Substitutions in a minibinder against a bacterial DUF4879 domain-containing protein

The surface this binder covered on its target, a bacterial DUF4879 domain-containing protein, was a patch of strands bearing an exposed tyrosine and tryptophan, bordered by loops. One loop offered small residues and accessible backbone, while another presented arginines and threonines. The binder was a 66-residue miniprotein that met this surface with its strands and a helix.

Target sequence: MLSIPTPSAVNQHQTKGIVRKARAQGLQYLQVAAVLSASGGWESIGAYQMATSRDHGGGSLRVVTEEIGYGNVLVARMNGILLPASANYQNESICFNGRAATTRCSPGQTVVGYRRYWKLDGNQRGTFSYQNTSMNSPWNTMSDSIYIQ

Starting binder sequence: MSRFAISIVRLRDKKGRPLVSMDLYDRETGESIQSVIALPEFFPEELRDLLELLREAEREAEERRQ

Modelled complex:
Amino acid sequence: MLSIPTPSAVNQHQTKGIVRKARAQGLQYLQVAAVLSASGGWESIGAYQMATSRDHGGGSLRVVTEEIGYGNVLVARMNGILLPASANYQNESICFNGRAATTRCSPGQTVVGYRRYWKLDGNQRGTFSYQNTSMNSPWNTMSDSIYIQ
Amino acid sequence: MSRFAISIVRLRDKKGRPLVSMDLYDRETGESIQSVIALPEFFPEELRDLLELLREAEREAEERRQ
Repeated sequence: MLSIPTPSAVNQHQTKGIVRKARAQGLQYLQVAAVLSASGGWESIGAYQMATSRDHGGGSLRVVTEEIGYGNVLVARMNGILLPASANYQNESICFNGRAATTRCSPGQTVVGYRRYWKLDGNQRGTFSYQNTSMNSPWNTMSDSIYIQ
Repeated sequence: MSRFAISIVRLRDKKGRPLVSMDLYDRETGESIQSVIALPEFFPEELRDLLELLREAEREAEERRQ
């Protein structure tokens, strides 16, 4: 298996906003992107959505987060309880394609962030929260949360 | 109901500027095929590319059933 791509320099030819800041200015974006369960299926989460709109009860529960920038202090909690590192069971690189930040990176594209998958199987209704802290100046912390019904 | 779906939601960056997030996912497996975060001005181009990827996924899934 090839190694996971490492972040590369992105100081040239960045698009407006999202990508320009990824390597030089700390974390620029961090949000819960989706909640996935057997009962509720895939539910994408919008910027101002404070709670899921579907019932995600049952034994199978996953959360997807996305971040732009490079952080190395991952903290995820369910109902205030710290999740083990193994709860983060998959990570995908997010790359700049000249217009947008996308998963499914092509050779030569700059990695600008990560999409992370969190296993919450066995948990019930409650708040999932996630934060990360930039490994670069200004060492900022960003966080997001969602109430899962 | 089709196996693959595209979800589209509005997001905002740290400074409150609007962004569009799109996710092409497989309803049977629950896996994301591709996520896109874009400025609104690039939404049409990125959606077109994502629809092309969806059609490829559908074609591949149909071939595997044979």

All structures and binding changes here were computed, not measured. Each variant was built on the incumbent, meaning the best design up to that point, and compared with it. Substitutions always refer to the binder.

1. What p.Ser7Glu did to predicted binding was leave it about as it was. Ser7, in the binder's first strand, had hydrogen-bonded to target Ser44. Glutamate kept that bond, also engaged the same residue's backbone, and was long enough to form a salt bridge with target Arg54. The cost of desolvating and ordering a flexible, charged side chain may have cancelled these gains. The starting design remained the incumbent.

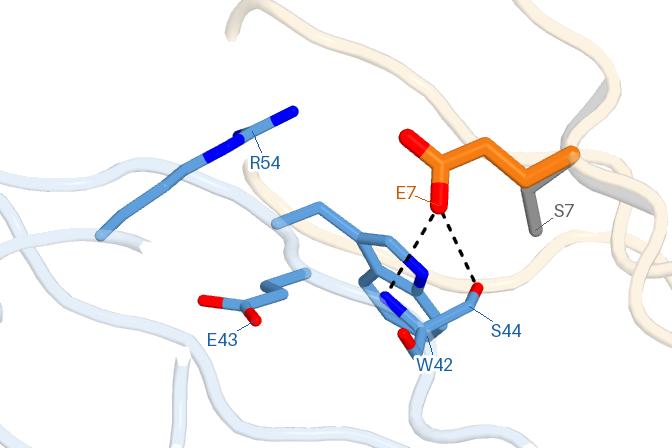
The p.Ser7Glu site, with the old side chain in gray, the new one in orange, and target Trp42, Glu43, Ser44 and Arg54 in blue. The close-ups each come from a single predicted structure, whose polar contacts are dashed; the text goes by what most predictions agree on, which may be fewer bonds.

2. Computed against the incumbent, p.Val9Ser, p.Arg12Asn and p.Ile37Val together were negative for binding. In the binder's first strand, Val9 had rested against target Ser44 and Gly46, and Arg12 had hydrogen-bonded to target Gln31 and Tyr48. Ile37, in its third strand, had lain against target Tyr29 and Glu66. The variant could not be placed reliably and was dropped. Every replacement was smaller, so lost packing was a plausible cause, though no single substitution could be blamed.

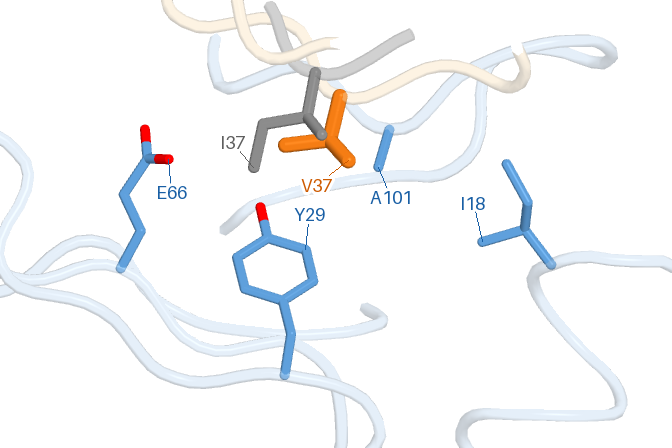
The p.Ile37Val site with target Ile18, Tyr29, Glu66 and Ala101.

3. Following p.Lys14Phe, the binder was predicted to bind about as strongly as before. Lys14, in a binder loop, had touched target Gln28 and Met142. Phenylalanine stayed against Gln28 and formed a main-chain hydrogen bond with it, but lost the methionine contact. An aromatic ring apparently offered no net advantage over lysine's long aliphatic stem, and lysine was retained.

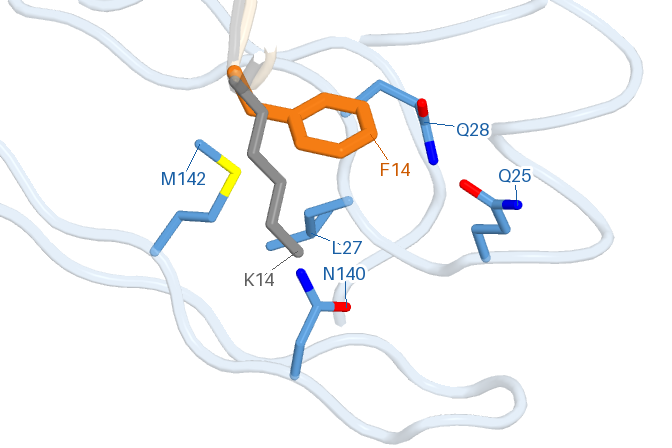
The p.Lys14Phe site with target Gln25, Leu27, Gln28, Asn140 and Met142.

4. For the modelled complex, p.Asp23Gly, p.Val36Gln and p.Glu46Gln amounted to a strongly affinity-reducing change. Asp23, in the binder's second strand, had formed a salt bridge with target Arg115, as had Glu46, in its helix, with target Arg99. Binder Val36 had touched target Thr102. No dependable binding arrangement emerged, and the set was discarded. Removing acids that faced arginines, or loosening a strand with glycine, could have contributed, but these effects were not separated.

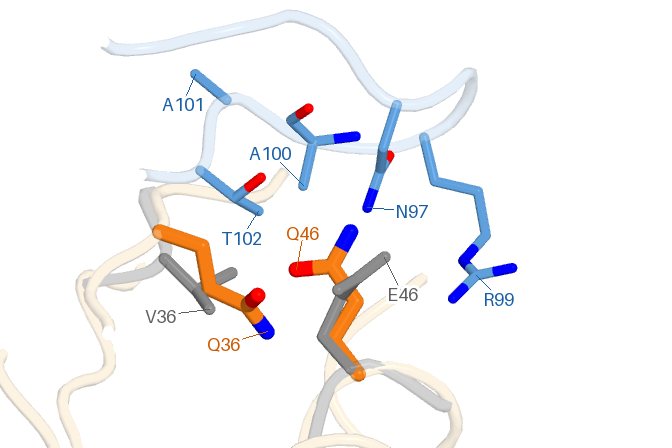
The p.Glu46Gln and p.Val36Gln sites, overlaid on the earlier design's pose, with target Asn97, Arg99, Ala100, Ala101 and Thr102.

5. What p.Leu11Thr did to predicted binding was strengthen it greatly. Leucine at this first-strand position had sat against target Tyr29, Gly46 and Ala47. Threonine gave up the glycine and alanine contacts but stayed against the tyrosine and hydrogen-bonded to it, and binder Leu19 now met that tyrosine too. A compact, strand-favoring side chain with a hydroxyl probably suited this spot, providing a polar partner while letting its neighbors settle closer. This variant became the incumbent.

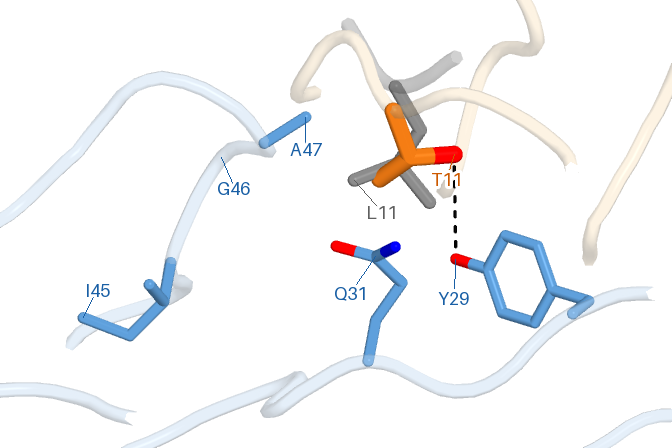
The p.Leu11Thr site with target Tyr29, Gln31, Ile45, Gly46 and Ala47.

6. Set against the new incumbent, p.Asp23Gln, p.Ser32Leu and p.Arg64Ala were computed to be strongly negative for binding. Binder Asp23 and the loop residue Ser32 had both bordered target Trp42, with the aspartate also pairing with target Arg115. Arg64, in the binder's helix, had made no lasting contact. The variant's position on the target was uncertain, and it was not kept. A lost salt bridge or crowding beside the tryptophan were possible explanations.

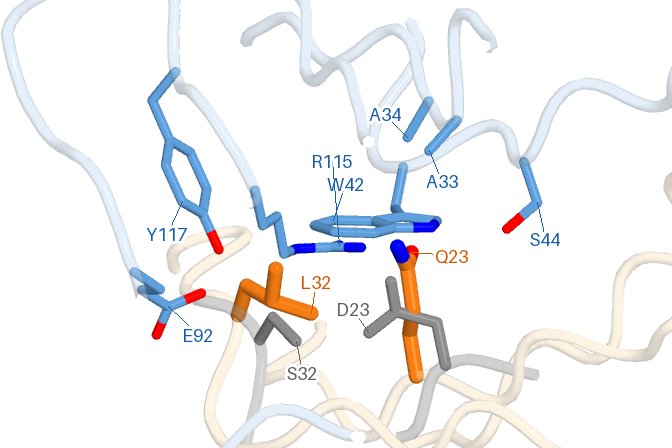
The p.Ser32Leu and p.Asp23Gln sites, overlaid on the earlier design's pose, with target residues including Trp42, Ser44, Arg115 and Tyr117.

7. Following p.Gln34Glu, expected binding stayed about the same. Gln34, in the binder's third strand, had hydrogen-bonded to the backbone of target Thr103 and lain alongside target Arg104. Glutamate remained beside the arginine without forming a salt bridge, and bonded to target Thr102 instead. That threonine also gained a bond to the backbone of binder Ser35 but lost contact with binder Val36. It looked like an even trade, and glutamine stayed.

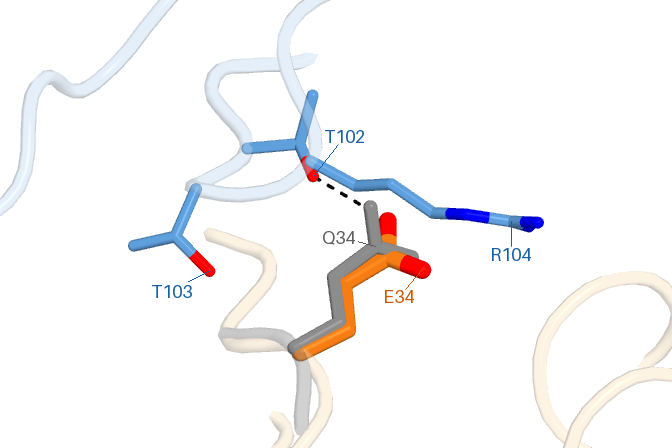
The p.Gln34Glu site with target Thr102, Thr103 and Arg104.

8. In the modelled complex, p.Arg10Trp was an essentially affinity-neutral change. Binder Arg10 had held target Ala47 through a hydrogen bond between their main chains, and tryptophan preserved it, which suggested that the side chain mattered little here. Binder Leu19 and Leu39 picked up contacts with target Leu2 and Met1, respectively, to no evident benefit. The substitution was not carried forward.

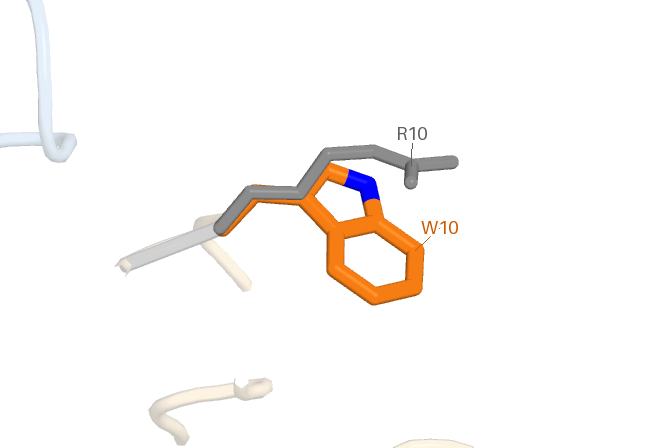
The p.Arg10Trp site, with no target residue near enough to be drawn.

9. What p.Thr11Trp did to computed binding was weaken it severely. The substitution removed the binder hydroxyl that had bonded to target Tyr29 and put a large indole in its place. No trustworthy pose was found, so the new contacts were unknown, but the ring was probably too bulky for a site where threonine had already outperformed leucine. Threonine was kept.

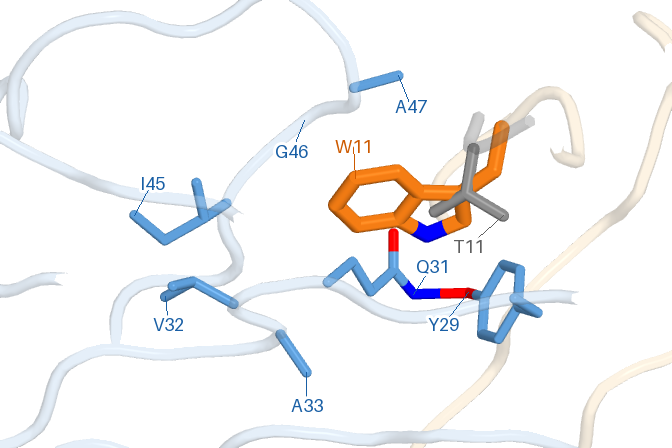
The p.Thr11Trp site with target residues including Tyr29, Gln31, Ile45, Gly46 and Ala47.

10. Computed against the incumbent, p.Glu46Lys was roughly flat for binding. From the binder's helix, Glu46 had made a hydrogen bond to target Asn97 and a salt bridge to target Arg99. Lysine lost these but still lay against target Arg99 and Ala100. Binder Asp49 also lost its bridge to that arginine, and binder Lys15 came near the like-charged target Lys21. The contacts would have suggested a penalty, so these helix salt bridges perhaps contributed little. The incumbent stood.

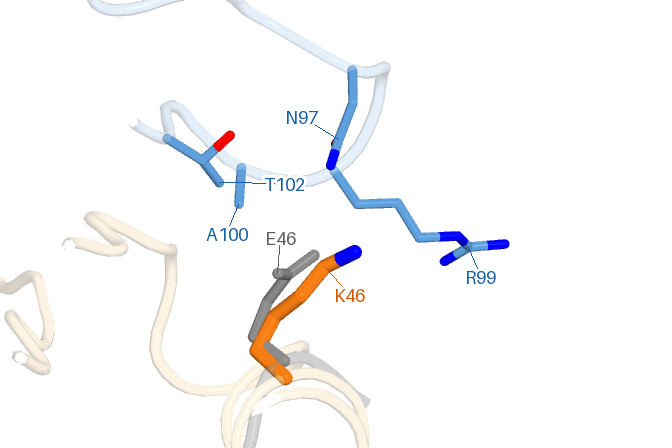
The p.Glu46Lys site with target Asn97, Arg99, Ala100 and Thr102.

11. Following p.Asp13Val, p.Leu19Tyr and p.Phe42Gln, the binder was predicted to bind far more weakly. Binder position 13 only grazed the target before and after. In the second strand, tyrosine lost the contact that Leu19 had made with target Tyr29. In the helix, glutamine stayed against target Arg99, as Phe42 had, and added a bond to its backbone. Binder Arg12 gained interactions with target Gln31 and Asp144, while binder Lys14 lost its main-chain bond to target Gln28 and its contact with target Met142. Disruption around target Tyr29 may have outweighed the new polar contacts, though no substitution was tested alone. None was kept.

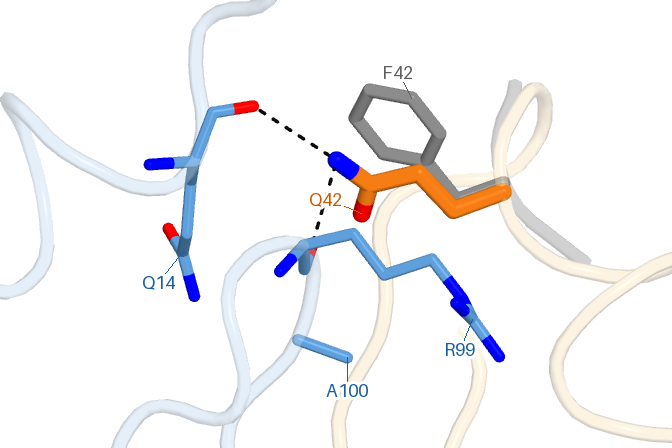
The p.Phe42Gln site with target Gln14, Arg99 and Ala100.

12. For the binder on its target, p.Thr11Tyr, p.Gly30Asp and p.Glu46Asn were predicted to be sharply affinity-reducing. Binder Tyr11 lost threonine's hydrogen bond to target Tyr29, although it spread across target Tyr29, Gln31, Gly46 and Ala47 and bonded to the backbone of target Val32 and Ile45. Binder Val9 lost contact with target Ser44 and Ile45, while binder Ile37 gained target Ile68. The binder's loop position 30 remained marginal, and its Asn46 only brushed the loop that glutamate had engaged. The large ring may have displaced the first strand, but the accompanying substitutions left that uncertain. The variant was dropped.

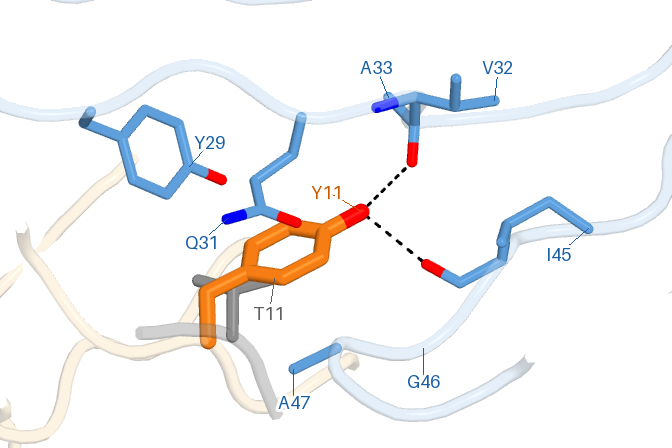
The p.Thr11Tyr site with target residues including Tyr29, Gln31, Val32, Ile45, Gly46 and Ala47.

13. What p.Thr11Ile, p.Ser32Tyr and p.Asp49Ser did to modelled binding was weaken it greatly. The replaced residues had supplied, respectively, the hydrogen bond to target Tyr29, a contact with target Trp42 and a salt bridge to target Arg99. The variant had no reliable placement and was set aside. Isoleucine kept threonine's branching but lacked its hydroxyl, which may have mattered, although a bulky tyrosine beside the target's tryptophan was also a reasonable suspect.

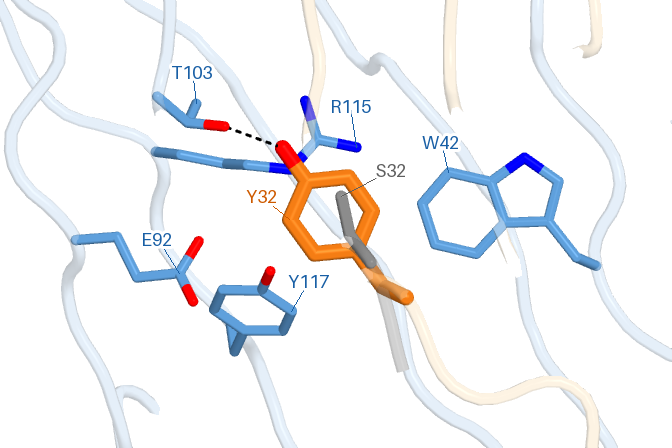
The p.Ser32Tyr site with target Trp42, Glu92, Thr103, Arg115 and Tyr117.

14. Compared with the incumbent, p.Arg12Lys, p.Leu19Met and p.Ile33Phe gave a strongly negative computed outcome for binding. Binder Arg12 had lain against target Tyr48 and hydrogen-bonded to it, binder Leu19 had met target Tyr29, and binder Ile33 had only skimmed target Thr103 and Arg104. Without a credible pose, contacts could not explain the loss. These strand substitutions looked fairly conservative, but the flat guanidinium of arginine or the branched shape of leucine may have been hard to replace. The incumbent was unchanged.

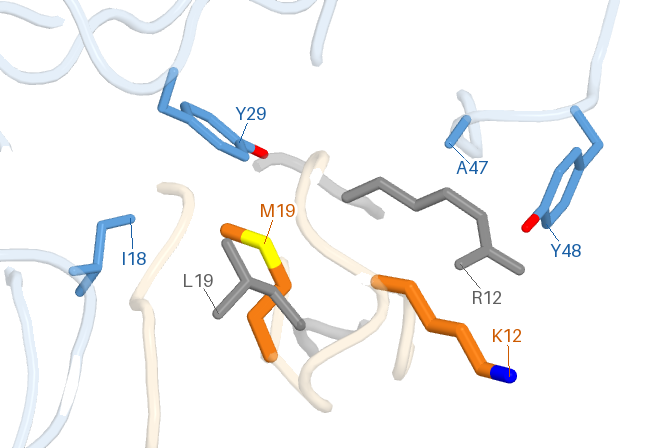
The p.Arg12Lys and p.Leu19Met sites, overlaid on the earlier design's pose, with target Ile18, Tyr29, Ala47 and Tyr48.

15. Following p.Ser7Glu, p.Arg10Pro and p.Leu39Arg, the binder was expected to bind more strongly. Binder Glu7 again extended serine's hold on target Ser44 and formed a salt bridge with target Arg54. Binder Pro10 preserved the main-chain bond to target Ala47, presumably through its carbonyl, since proline has no amide hydrogen. The binder's loop position 39 had no persistent contact before or after. Because p.Ser7Glu alone had been neutral in the starting design, the gain could not simply be assigned to it, and stiffening by proline may have played a part. This variant became the incumbent.

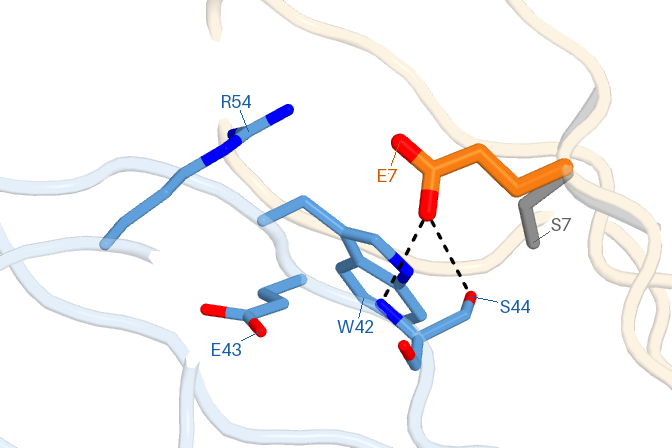
The p.Ser7Glu site with target Trp42, Glu43, Ser44 and Arg54.

16. For the modelled complex, p.Asp49Asn was close to affinity-neutral. Asp49, in the binder's helix, had formed a salt bridge with target Arg99, whereas the uncharged asparagine made only glancing contact. As with p.Glu46Lys, charge pairing at this arginine seemed dispensable, perhaps because water competed for it. Aspartate was retained.

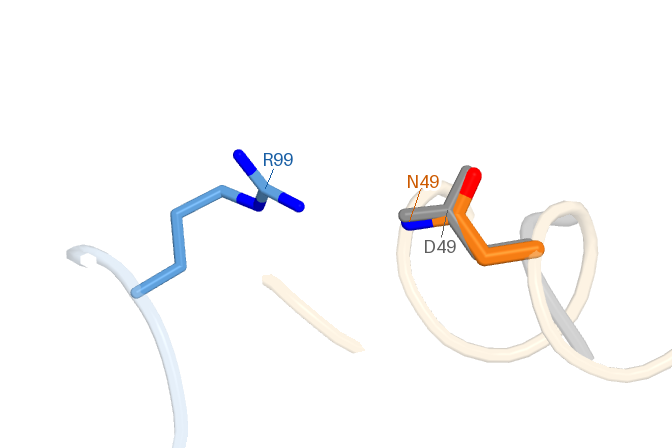
The p.Asp49Asn site with target Arg99.

The best design overall was variant 15, which carried p.Leu11Thr together with p.Ser7Glu, p.Arg10Pro and p.Leu39Arg. Its predicted binding was far better than that of the starting design, and its interface was modelled with confidence.

Final binder sequence: MSRFAIEIVPTRDKKGRPLVSMDLYDRETGESIQSVIARPEFFPEELRDLLELLREAEREAEERRQ

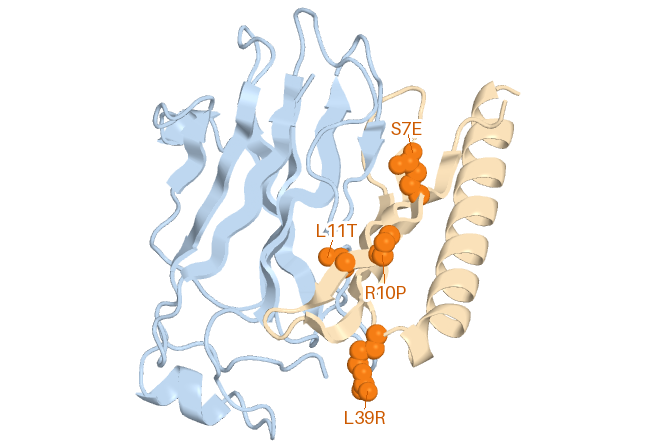
The whole final complex, with the target in pale blue, the binder in pale orange, and side chains that differ from the start as orange spheres.

Against this target, the predictions most clearly favored a small hydrogen-bonding side chain at binder position 11, specifically threonine facing target Tyr29, with the aliphatic Leu19 and Ile37 of the binder against the same ring. In the favored first strand, Glu7 reached target Ser44 and Arg54, Val9 covered target Ser44 to Gly46, and Arg12 lay along target Tyr48. Binder position 10 worked through its backbone and accepted very different side chains.

The favored designs also kept binder Asp23 paired with target Arg115 and a small Ser32 beside target Trp42, although these positions, like binder positions 9, 12, 19 and 37, were only changed in combinations. The binder's third strand held target Thr103 and Ala101 through the main chain of Ser35 and Ile37. Its helix covered target Arg99, but neither acid there appeared essential. The predictions argued most directly against bulk at binder position 11, and more tentatively against crowding target Trp42, removing the acid facing target Arg115, or giving up the fit around target Tyr29 for extra polar contacts elsewhere.